# Side-chain changes in a nanobody against a DUF3888 protein

The target is a DUF3888 domain-containing protein from Bacillaceae, possibly a single domain of it: MKRYIIIGMSMLMLSSSLFFKEARAYNRDSKDFPQFSQSSKDNHQLYGYFFLDLFQDEIFQSIKEYYNDSTINGYATPWWQKYDMVRITQGNSHKDIKGFSYVLKITLLPSNGNGKIFGTDTLYFAVEPMRINKQNLPKNLPAIKLIKYDHKEAPTKK

The starting binder is a nanobody (VHH): QVQLVESGGGSVQAGGSLRLSCAASGRTFGIAIMAWFRQAPGKERENVAVIITNIDETYYAESVKGRFTISRDNAKNTVYLQMNSLKPEDTAVYYCAAFEASPFGGSGSFPKDYWGQGTQVTVSS

Structure prediction before any mutation:
């Protein structure tokens, strides 16, 4: 009895403190200075969306070239790695990466306008930030270049 | 633009069953994935079950495989979680989630995820 009562009271107090239901949801109409999440996972997910938005033309072109299917016009988030859709590492001397400072690894689920999922695709881009918005770049040294496209079947029953 | 409302939570003895419902309303056209997550006190929110709406394929966390079943009623835009053989470890707030597919070409237009307010499930020994 005494152990269960103490545990029950502790769980109740923890439950109350863990349910901070104050929504810090983004509101585009707010005039308040934005608040920043303390969650590293939430912040990392937003970095992923930031990179997807920044390079969406290159990503979409790569997907179109892979599938040759005009109904594919977007993507969904891979729920099992939604905090980790985009990973980044430093570039190296590999022939396809030489001259680029970073490599992005992007996992997403190409889709059409009715929610169909065509695959679990991982795209690798070599990126050189110093070349973003530069004109007259050599063809072999763009700001961003697809260096690998890995396709896996859409998630199915396991 | 999408609202999710869970129902069906409550208290049950170990070995019992509950059925959760999640009614989706609003602009559900672009929803590609619906899922159930749960969060026990002091733990991270975890995925429990997933349904890919276009092909009705499902996925389950190892801890619930064989005991839980996710299903969908397209006519009502409702997803269910049938929970059988419940254990005290299943005690959590259960959240319905929906993940949209987003077209390319819009700035700041990400595939949004939508969440319900959650429903409490408590399993007693």
């Amino acid at each position: 009895m005494k152990r269960y009562i103490i545990i029950g009271m502790s769980m109740l107090m923890l439950s109350s403190s863990l349910f901070f239901k104050e929504a810090r949801a983004y509101n585009r109409d707010s005039k308040d200075f934005p608040q920043f999440s303390q969650s590293s996972k939430d912040n990392h997910q937003l970095y992923g969306y930031f990179f997807l938005d920044l390079f969406q033309d290159e990503i979409f072109q790569s997907i179109k070239e892979y599938y040759n299917d005009s109904t594919i016009n977007g993507y969904a988030t891979p729920w099992w790695q939604k905090y980790d859709m985009v990973r980044i590492t430093q570039g190296n001397s590999h022939k396809d990466i030489k001259g680029f400072s970073y490599v992005l690894k992007i996992t997403l689920l190409p889709s059409n306008g009715n929610g169909k999922i065509f695959g679990t695709d991982t795209l690798y881009f070599a990126v050189e930030p110093m070349r973003i918005n530069k004109q007259n770049l050599p063809k072999n040294l763009p700001a961003i270049k697809l260096i690998k496209y890995d396709h896996k079947e859409a998630p199915t029953k396991k | 633009q999408v609202q999710l409302v869970e129902s069906g939570g409550g208290s049950v003895q170990a070995g019992g069953s509950l059925r959760l419902s999640c009614a989706a309303s609003g602009r559900t056209f672009g929803i590609a994935i619906m899922a159930w997550f749960r969060q026990a006190p002091g733990k991270e929110r975890e995925n429990v079950a997933v349904i890919i709406t276009n092909i009705d394929e499902t996925y389950y966390a190892e801890s619930v495989k064989g005991r839980f079943t996710i299903s969908r009623d397209n006519a009502k835009n409702t997803v269910y979680l049938q929970m059988n053989s419940l254990k005290p470890e299943d005690t959590a707030v259960y959240y319905c989630a929906a993940f949209e597919a987003s077209p390319f070409g819009g700035s700041g237009s990400f595939p949004k995820d939508y969440w319900g307010q959650g429903t409490q499930v408590t399993v007693s020994s």

The target site combines helices (including Y49, Q56 and F60), strands (N73 to A76, L109, K152) and loops (T77 to Y83, G113 to I117). Numbering runs sequentially along each chain and follows no antibody scheme.

Every structure and binding outcome here is a prediction, with no experiment behind it. Each candidate changes the reference, meaning the best design so far, and is compared with it. The first reference is the starting nanobody, which the model cannot place reliably on the target.

## 1. F104Y

The F104Y variant is predicted to lose affinity for the target. The change adds a hydroxyl to an aromatic ring in CDR3. Neither version has a trustworthy placement, so no contact explains the loss.

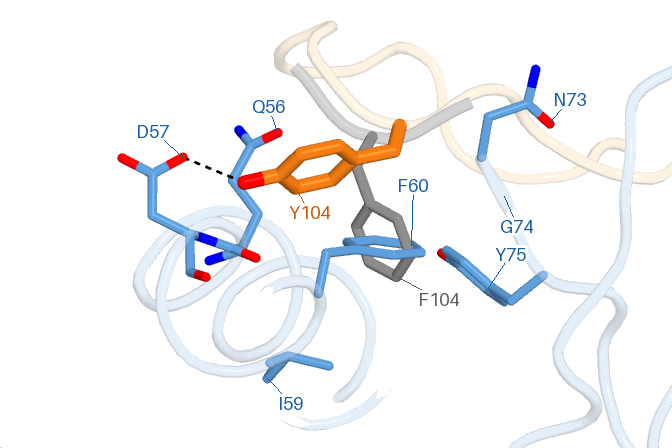
F104Y near target Q56, F60 and Y75, with the old side chain gray, the new one orange and target residues blue. Here and below, any dashes link polar atoms that lie close in one sampled model; the text counts only contacts that most of the models share.

## 2. F29H and F104V

With F29H and F104V, predicted binding falls short of the reference. CDR1 gets a more polar ring, and CDR3 trades a ring for a small branched side chain. The binding mode stays unresolved, and the two effects cannot be separated.

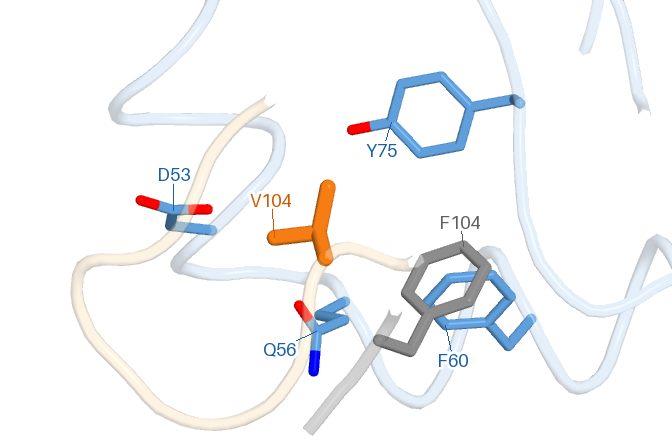
F104V near target D53, Q56, F60 and Y75, with the old binder overlaid on the new pose.

## 3. V50L and P111L

Following V50L and P111L, the complex is predicted to be less stable. Leucine lengthens a CDR2 side chain and removes proline's backbone constraint in CDR3. Either could matter, but there is no dependable pose to inspect.

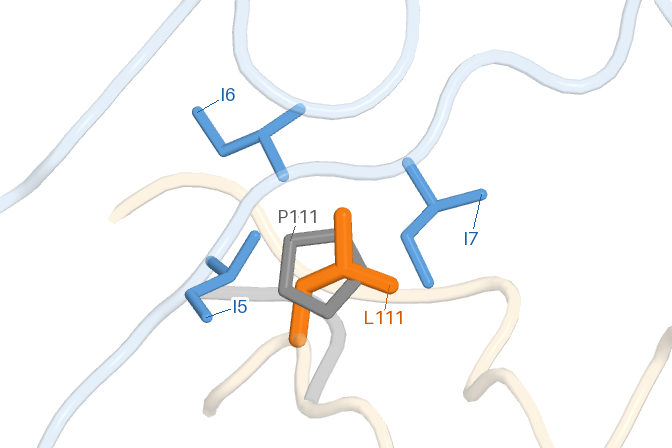
P111L near target I5, I6 and I7, with the old binder overlaid on the new pose.

## 4. F29S and F110S

Relative to the reference, F29S with F110S is expected to bind about the same. Neither serine, in CDR1 or CDR3, keeps a consistent contact with the target. Losing both rings at no clear net cost suggests that they contribute little here. The reference stays.

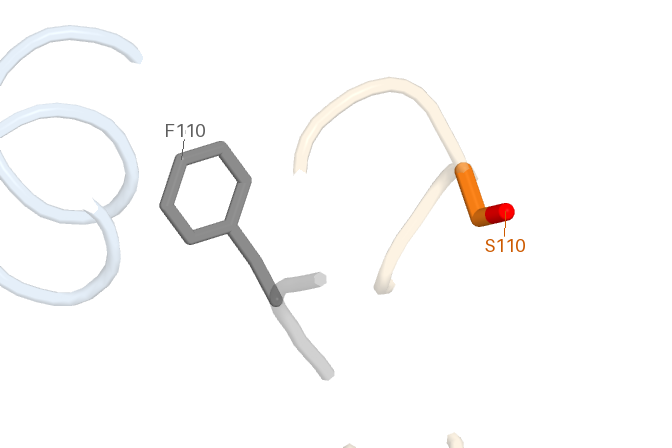
F110S, with the old binder overlaid on the new pose and no target residue near enough to draw.

## 5. I33V and F104E

The I33V and F104E variant is predicted to lose affinity. It shortens a CDR1 side chain and puts a charge in place of the CDR3 ring, again without a credible pose. Every replacement of binder F104 has fared worse, which hints at a preference for phenylalanine, though only F104Y tests the position alone.

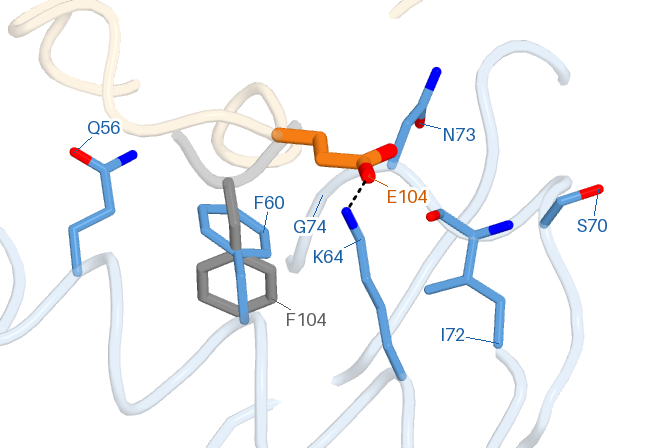
F104E near target Q56, F60, K64 and N73.

## 6. I55L and D113E

With I55L and D113E, modelled binding outperforms the reference. The nanobody now has a defined placement: its L55, in CDR2, grazes target K116 and I117, while its E113, in CDR3, forms a salt bridge with target K82.

Glutamate is one methylene longer than aspartate and may reach the lysine more easily, although neither change is tested alone. Both are carried into the new reference.

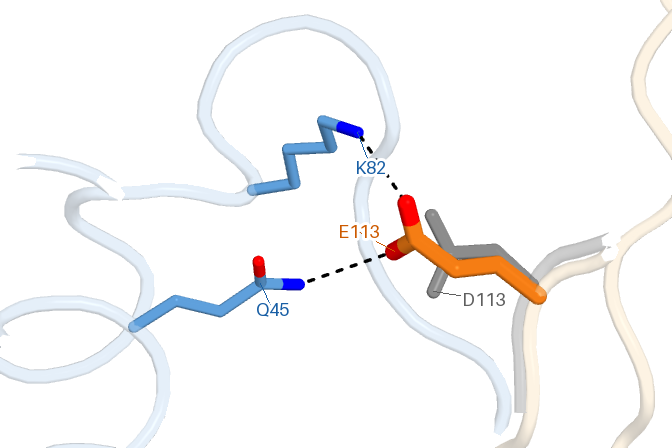
D113E with target Q45 and K82, the old binder overlaid on the new pose.

## 7. S102V and F110G

Following S102V and F110G in CDR3, the complex is predicted to be more stable. Binder S102 already makes a backbone-to-backbone hydrogen bond with target Y75. Valine keeps that bond and adds nonpolar packing against the tyrosine.

Binder F110 rests against target Y49, whereas glycine only skims target L46, Y49 and D53. Binder P111 also loses its packing with target Y75. Valine's fit or glycine's flexibility may outweigh these losses, but the credit cannot be divided. Both changes enter the reference.

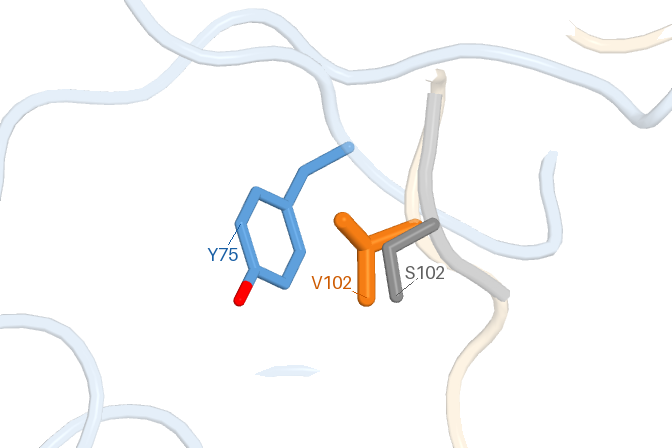
S102V beside target Y75.

## 8. V50D and I52T

Relative to the reference, V50D with I52T is expected to bind far worse. In the reference, both CDR2 residues lie against target W79, and binder I52 also meets target I117. The variant has no reliable placement. A carboxylate and a hydroxyl are probably poor partners for this nonpolar surface, since burying them means stripping away their water.

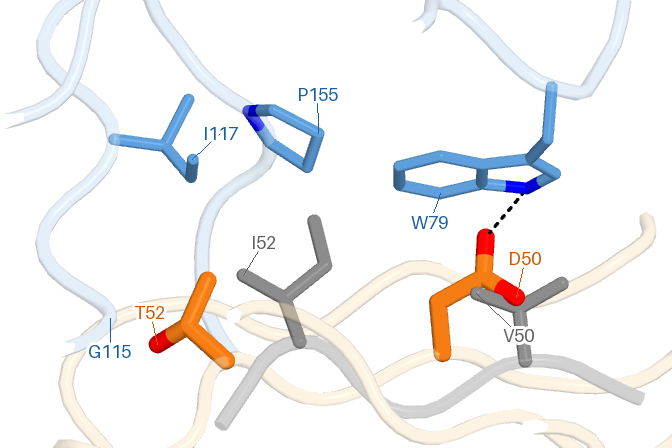
I52T and V50D near target W79, G115, I117 and P155.

## 9. I52F and P103D

The I52F and P103D variant is predicted to lose affinity, and its pose becomes uncertain. Phenylalanine keeps position 52 hydrophobic but may be too bulky beside target W79 and I117. In CDR3, binder P103 makes only glancing contact with target N73 and G74, yet it could help shape the loop. Either change might be responsible.

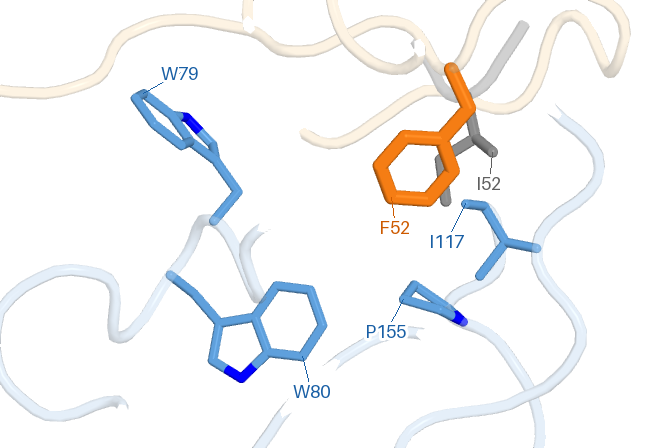
I52F near target W79, W80, I117 and P155.

## 10. V50K and F99Y

With V50K and F99Y, predicted binding falls far below the reference. Binder V50 and F99, the latter in CDR3, both press against target W79, and F99 also meets target K82. The variant cannot be placed with confidence.

Both candidates with a charge at position 50 fare very poorly, whatever its sign. This suggests a need for a nonpolar side chain, although each carries a second change.

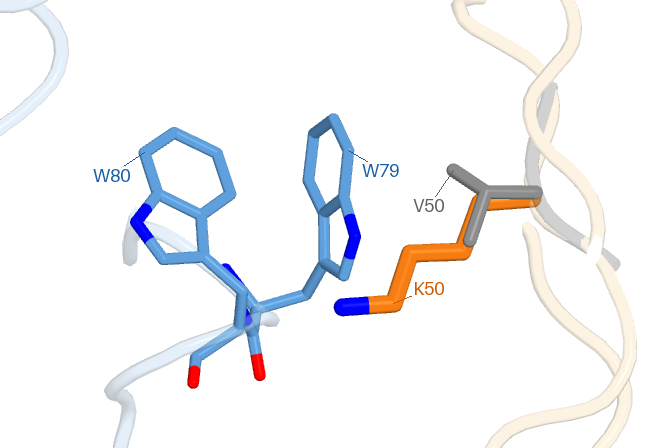
V50K near target W79 and W80, with the variant overlaid on the earlier design's pose.

## 11. A32Y and V102W

Following A32Y and V102W, the complex is predicted to be less stable. Binder A32, in CDR1, fits against target G115 and I117, and binder V102 against target Y75. With large rings at both positions, the pose is no longer well defined. Crowding at either contact is a plausible cause.

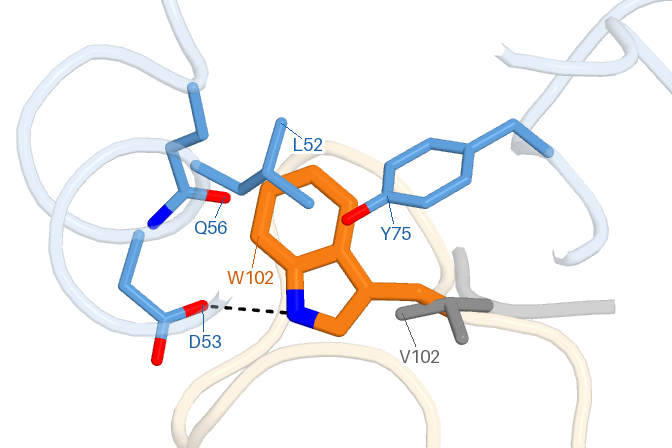
V102W near target L52, D53, Q56 and Y75.

## 12. Y59E

Relative to the reference, Y59E is expected to bind worse. This CDR2 tyrosine lies against target W79 and the tail residues P155, T156 and K157, and hydrogen-bonds to the backbone of P155. Glutamate merely brushes target K152. A new hydrogen bond from the binder's G106 backbone to target Q56 does not compensate. The cost may come from removing the ring or from introducing a charge.

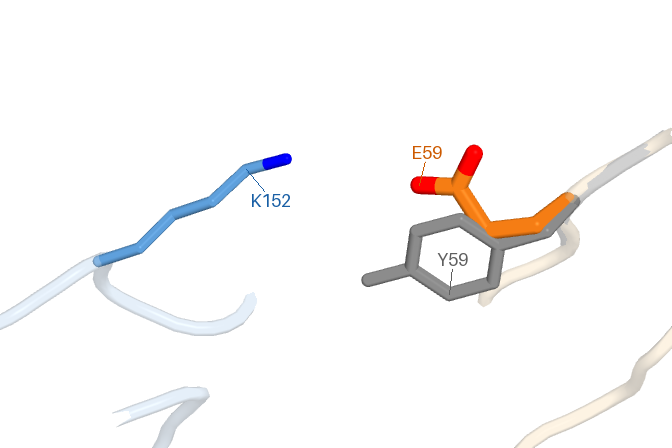
Y59E near target K152, with the old binder overlaid on the new pose.

## 13. V102I

The V102I variant is predicted to lose affinity. Isoleucine adds just one carbon, yet the model no longer settles on a pose that would confirm the backbone bond and packing with target Y75. Together with the tryptophan candidate, this suggests little room beyond valine.

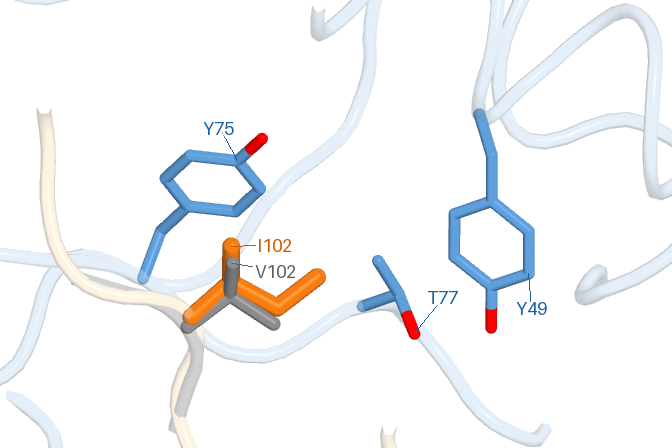
V102I near target Y49, Y75 and T77.

## 14. E100F

With E100F, modelled binding parallels the reference. This CDR3 glutamate only grazes target Y75, and phenylalanine does little more, skimming target Y75 and A76.

Nearby, binder K112 gains packing with target Y49 and a salt bridge with target D53. Binder E113 gains a hydrogen bond to target Y49, while binder P111 loses its packing there. The rearrangement brings no clear benefit, and the reference stays.

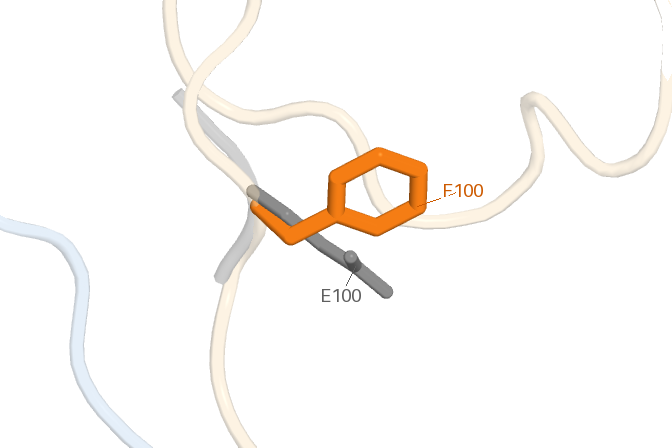
E100F, with no target residue near enough to draw.

## 15. L55M and T58S

Following L55M and T58S in CDR2, the complex is predicted to be about equally stable. Binder L55 lightly touches target A154 in the current reference, whereas methionine lies against target K116. Binder position 58 exchanges a faint contact with target K157 for a backbone-to-backbone hydrogen bond with target K158.

Binder P111 also gains packing with target Y75, and binder E113 a hydrogen bond to target Y49. Added contacts need not improve a prediction, and neither change is kept.

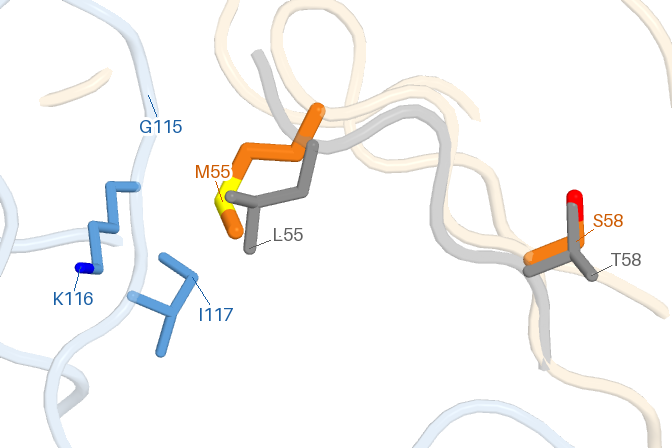
L55M and T58S near target G115, K116 and I117, with the old binder overlaid on the new pose.

## 16. Y59F and G106N

Relative to the reference, Y59F with G106N is expected to bind about the same. Binder F59 retains none of tyrosine's steady contacts with target W79 and the tail. In CDR3, asparagine loses glycine's slight touch on target Q56.

The tyrosine's contacts therefore look dispensable, so their loss alone is unlikely to explain Y59E. Glutamate's charge may matter more, though G106N complicates the comparison. The reference stays.

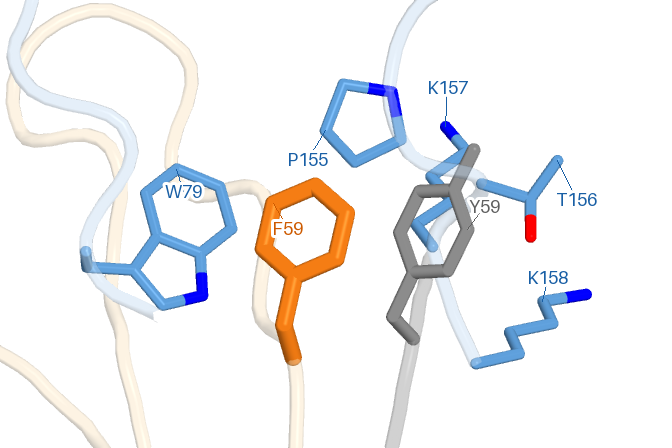
Y59F near target W79 and P155 to K158.

## 17. F99L

The F99L variant is predicted to gain a great deal of affinity. Binder F99 lies against target W79 and K82, while leucine nestles against target A76, T77 and W79. Other binder residues join in: A35 in CDR1 now meets target W79, and framework F37 meets target W79 and K82.

The smaller, branched side chain probably lets the tryptophan settle closer to the nanobody's body. This change is made alone, so the gain can be assigned to it, and it is carried forward.

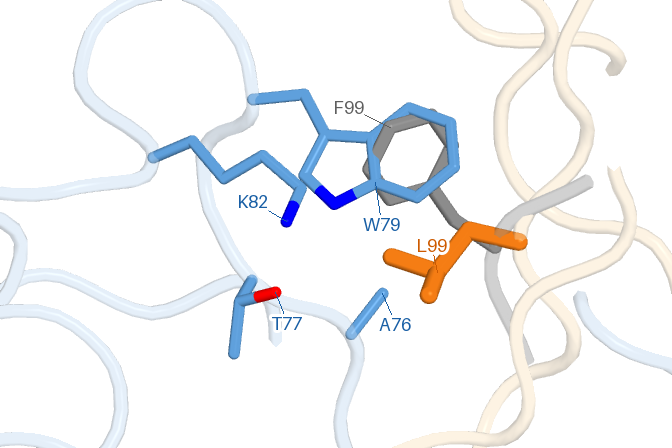
F99L near target A76, T77, W79 and K82.

## What this target wants from a binder

The best design carries I55L, F99L, S102V, F110G and D113E. It has a confidently modelled interface and is predicted to bind far better than the start.

Its sequence is: QVQLVESGGGSVQAGGSLRLSCAASGRTFGIAIMAWFRQAPGKERENVAVIITNLDETYYAESVKGRFTISRDNAKNTVYLQMNSLKPEDTAVYYCAALEAVPFGGSGSGPKEYWGQGTQVTVSS

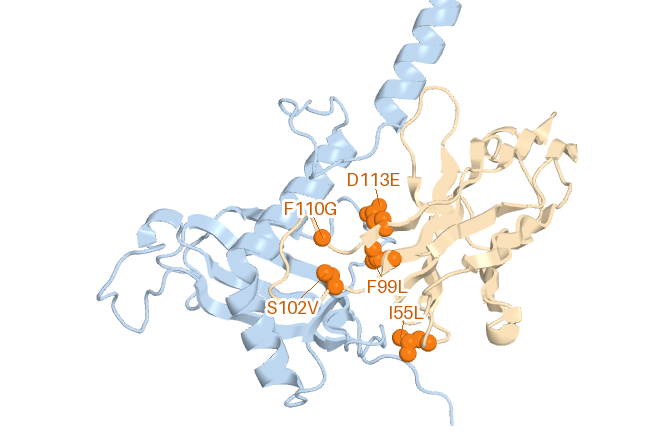
The final complex, with the target pale blue, the binder pale orange and side chains that differ from the start as orange spheres.

The predictions favor a nonpolar cradle for target W79, built from binder I33, A35, F37, V50, A97 and L99, with leucine clearly preferred to phenylalanine at 99. Beside it, binder V50, I52 and Y59 cover target W80, and binder A32 and I52 meet target I117.

Along the target's N73 to Y75 strand, they favor backbone pairing through binder V102 and F104. Position 102 suits a compact hydrophobic side chain. The F104 ring lies against target I59, F60, I63 and Y75, which may explain why its early replacements fare poorly.

Around these patches, the modelled interface uses polar partners. Binder E113 pairs with target K82 and hydrogen-bonds to target Q45. Binder E57 pairs with target K152, and binder E44 hydrogen-bonds to target S39, although neither glutamate is varied here.

The predictions disfavor extra bulk at binder position 102, a hydroxyl on the ring at 104 and glutamate at 59. Less certainly, because the changes come in pairs, they also disfavor charge at 50, a polar or aromatic residue at 52 and a large ring at 32.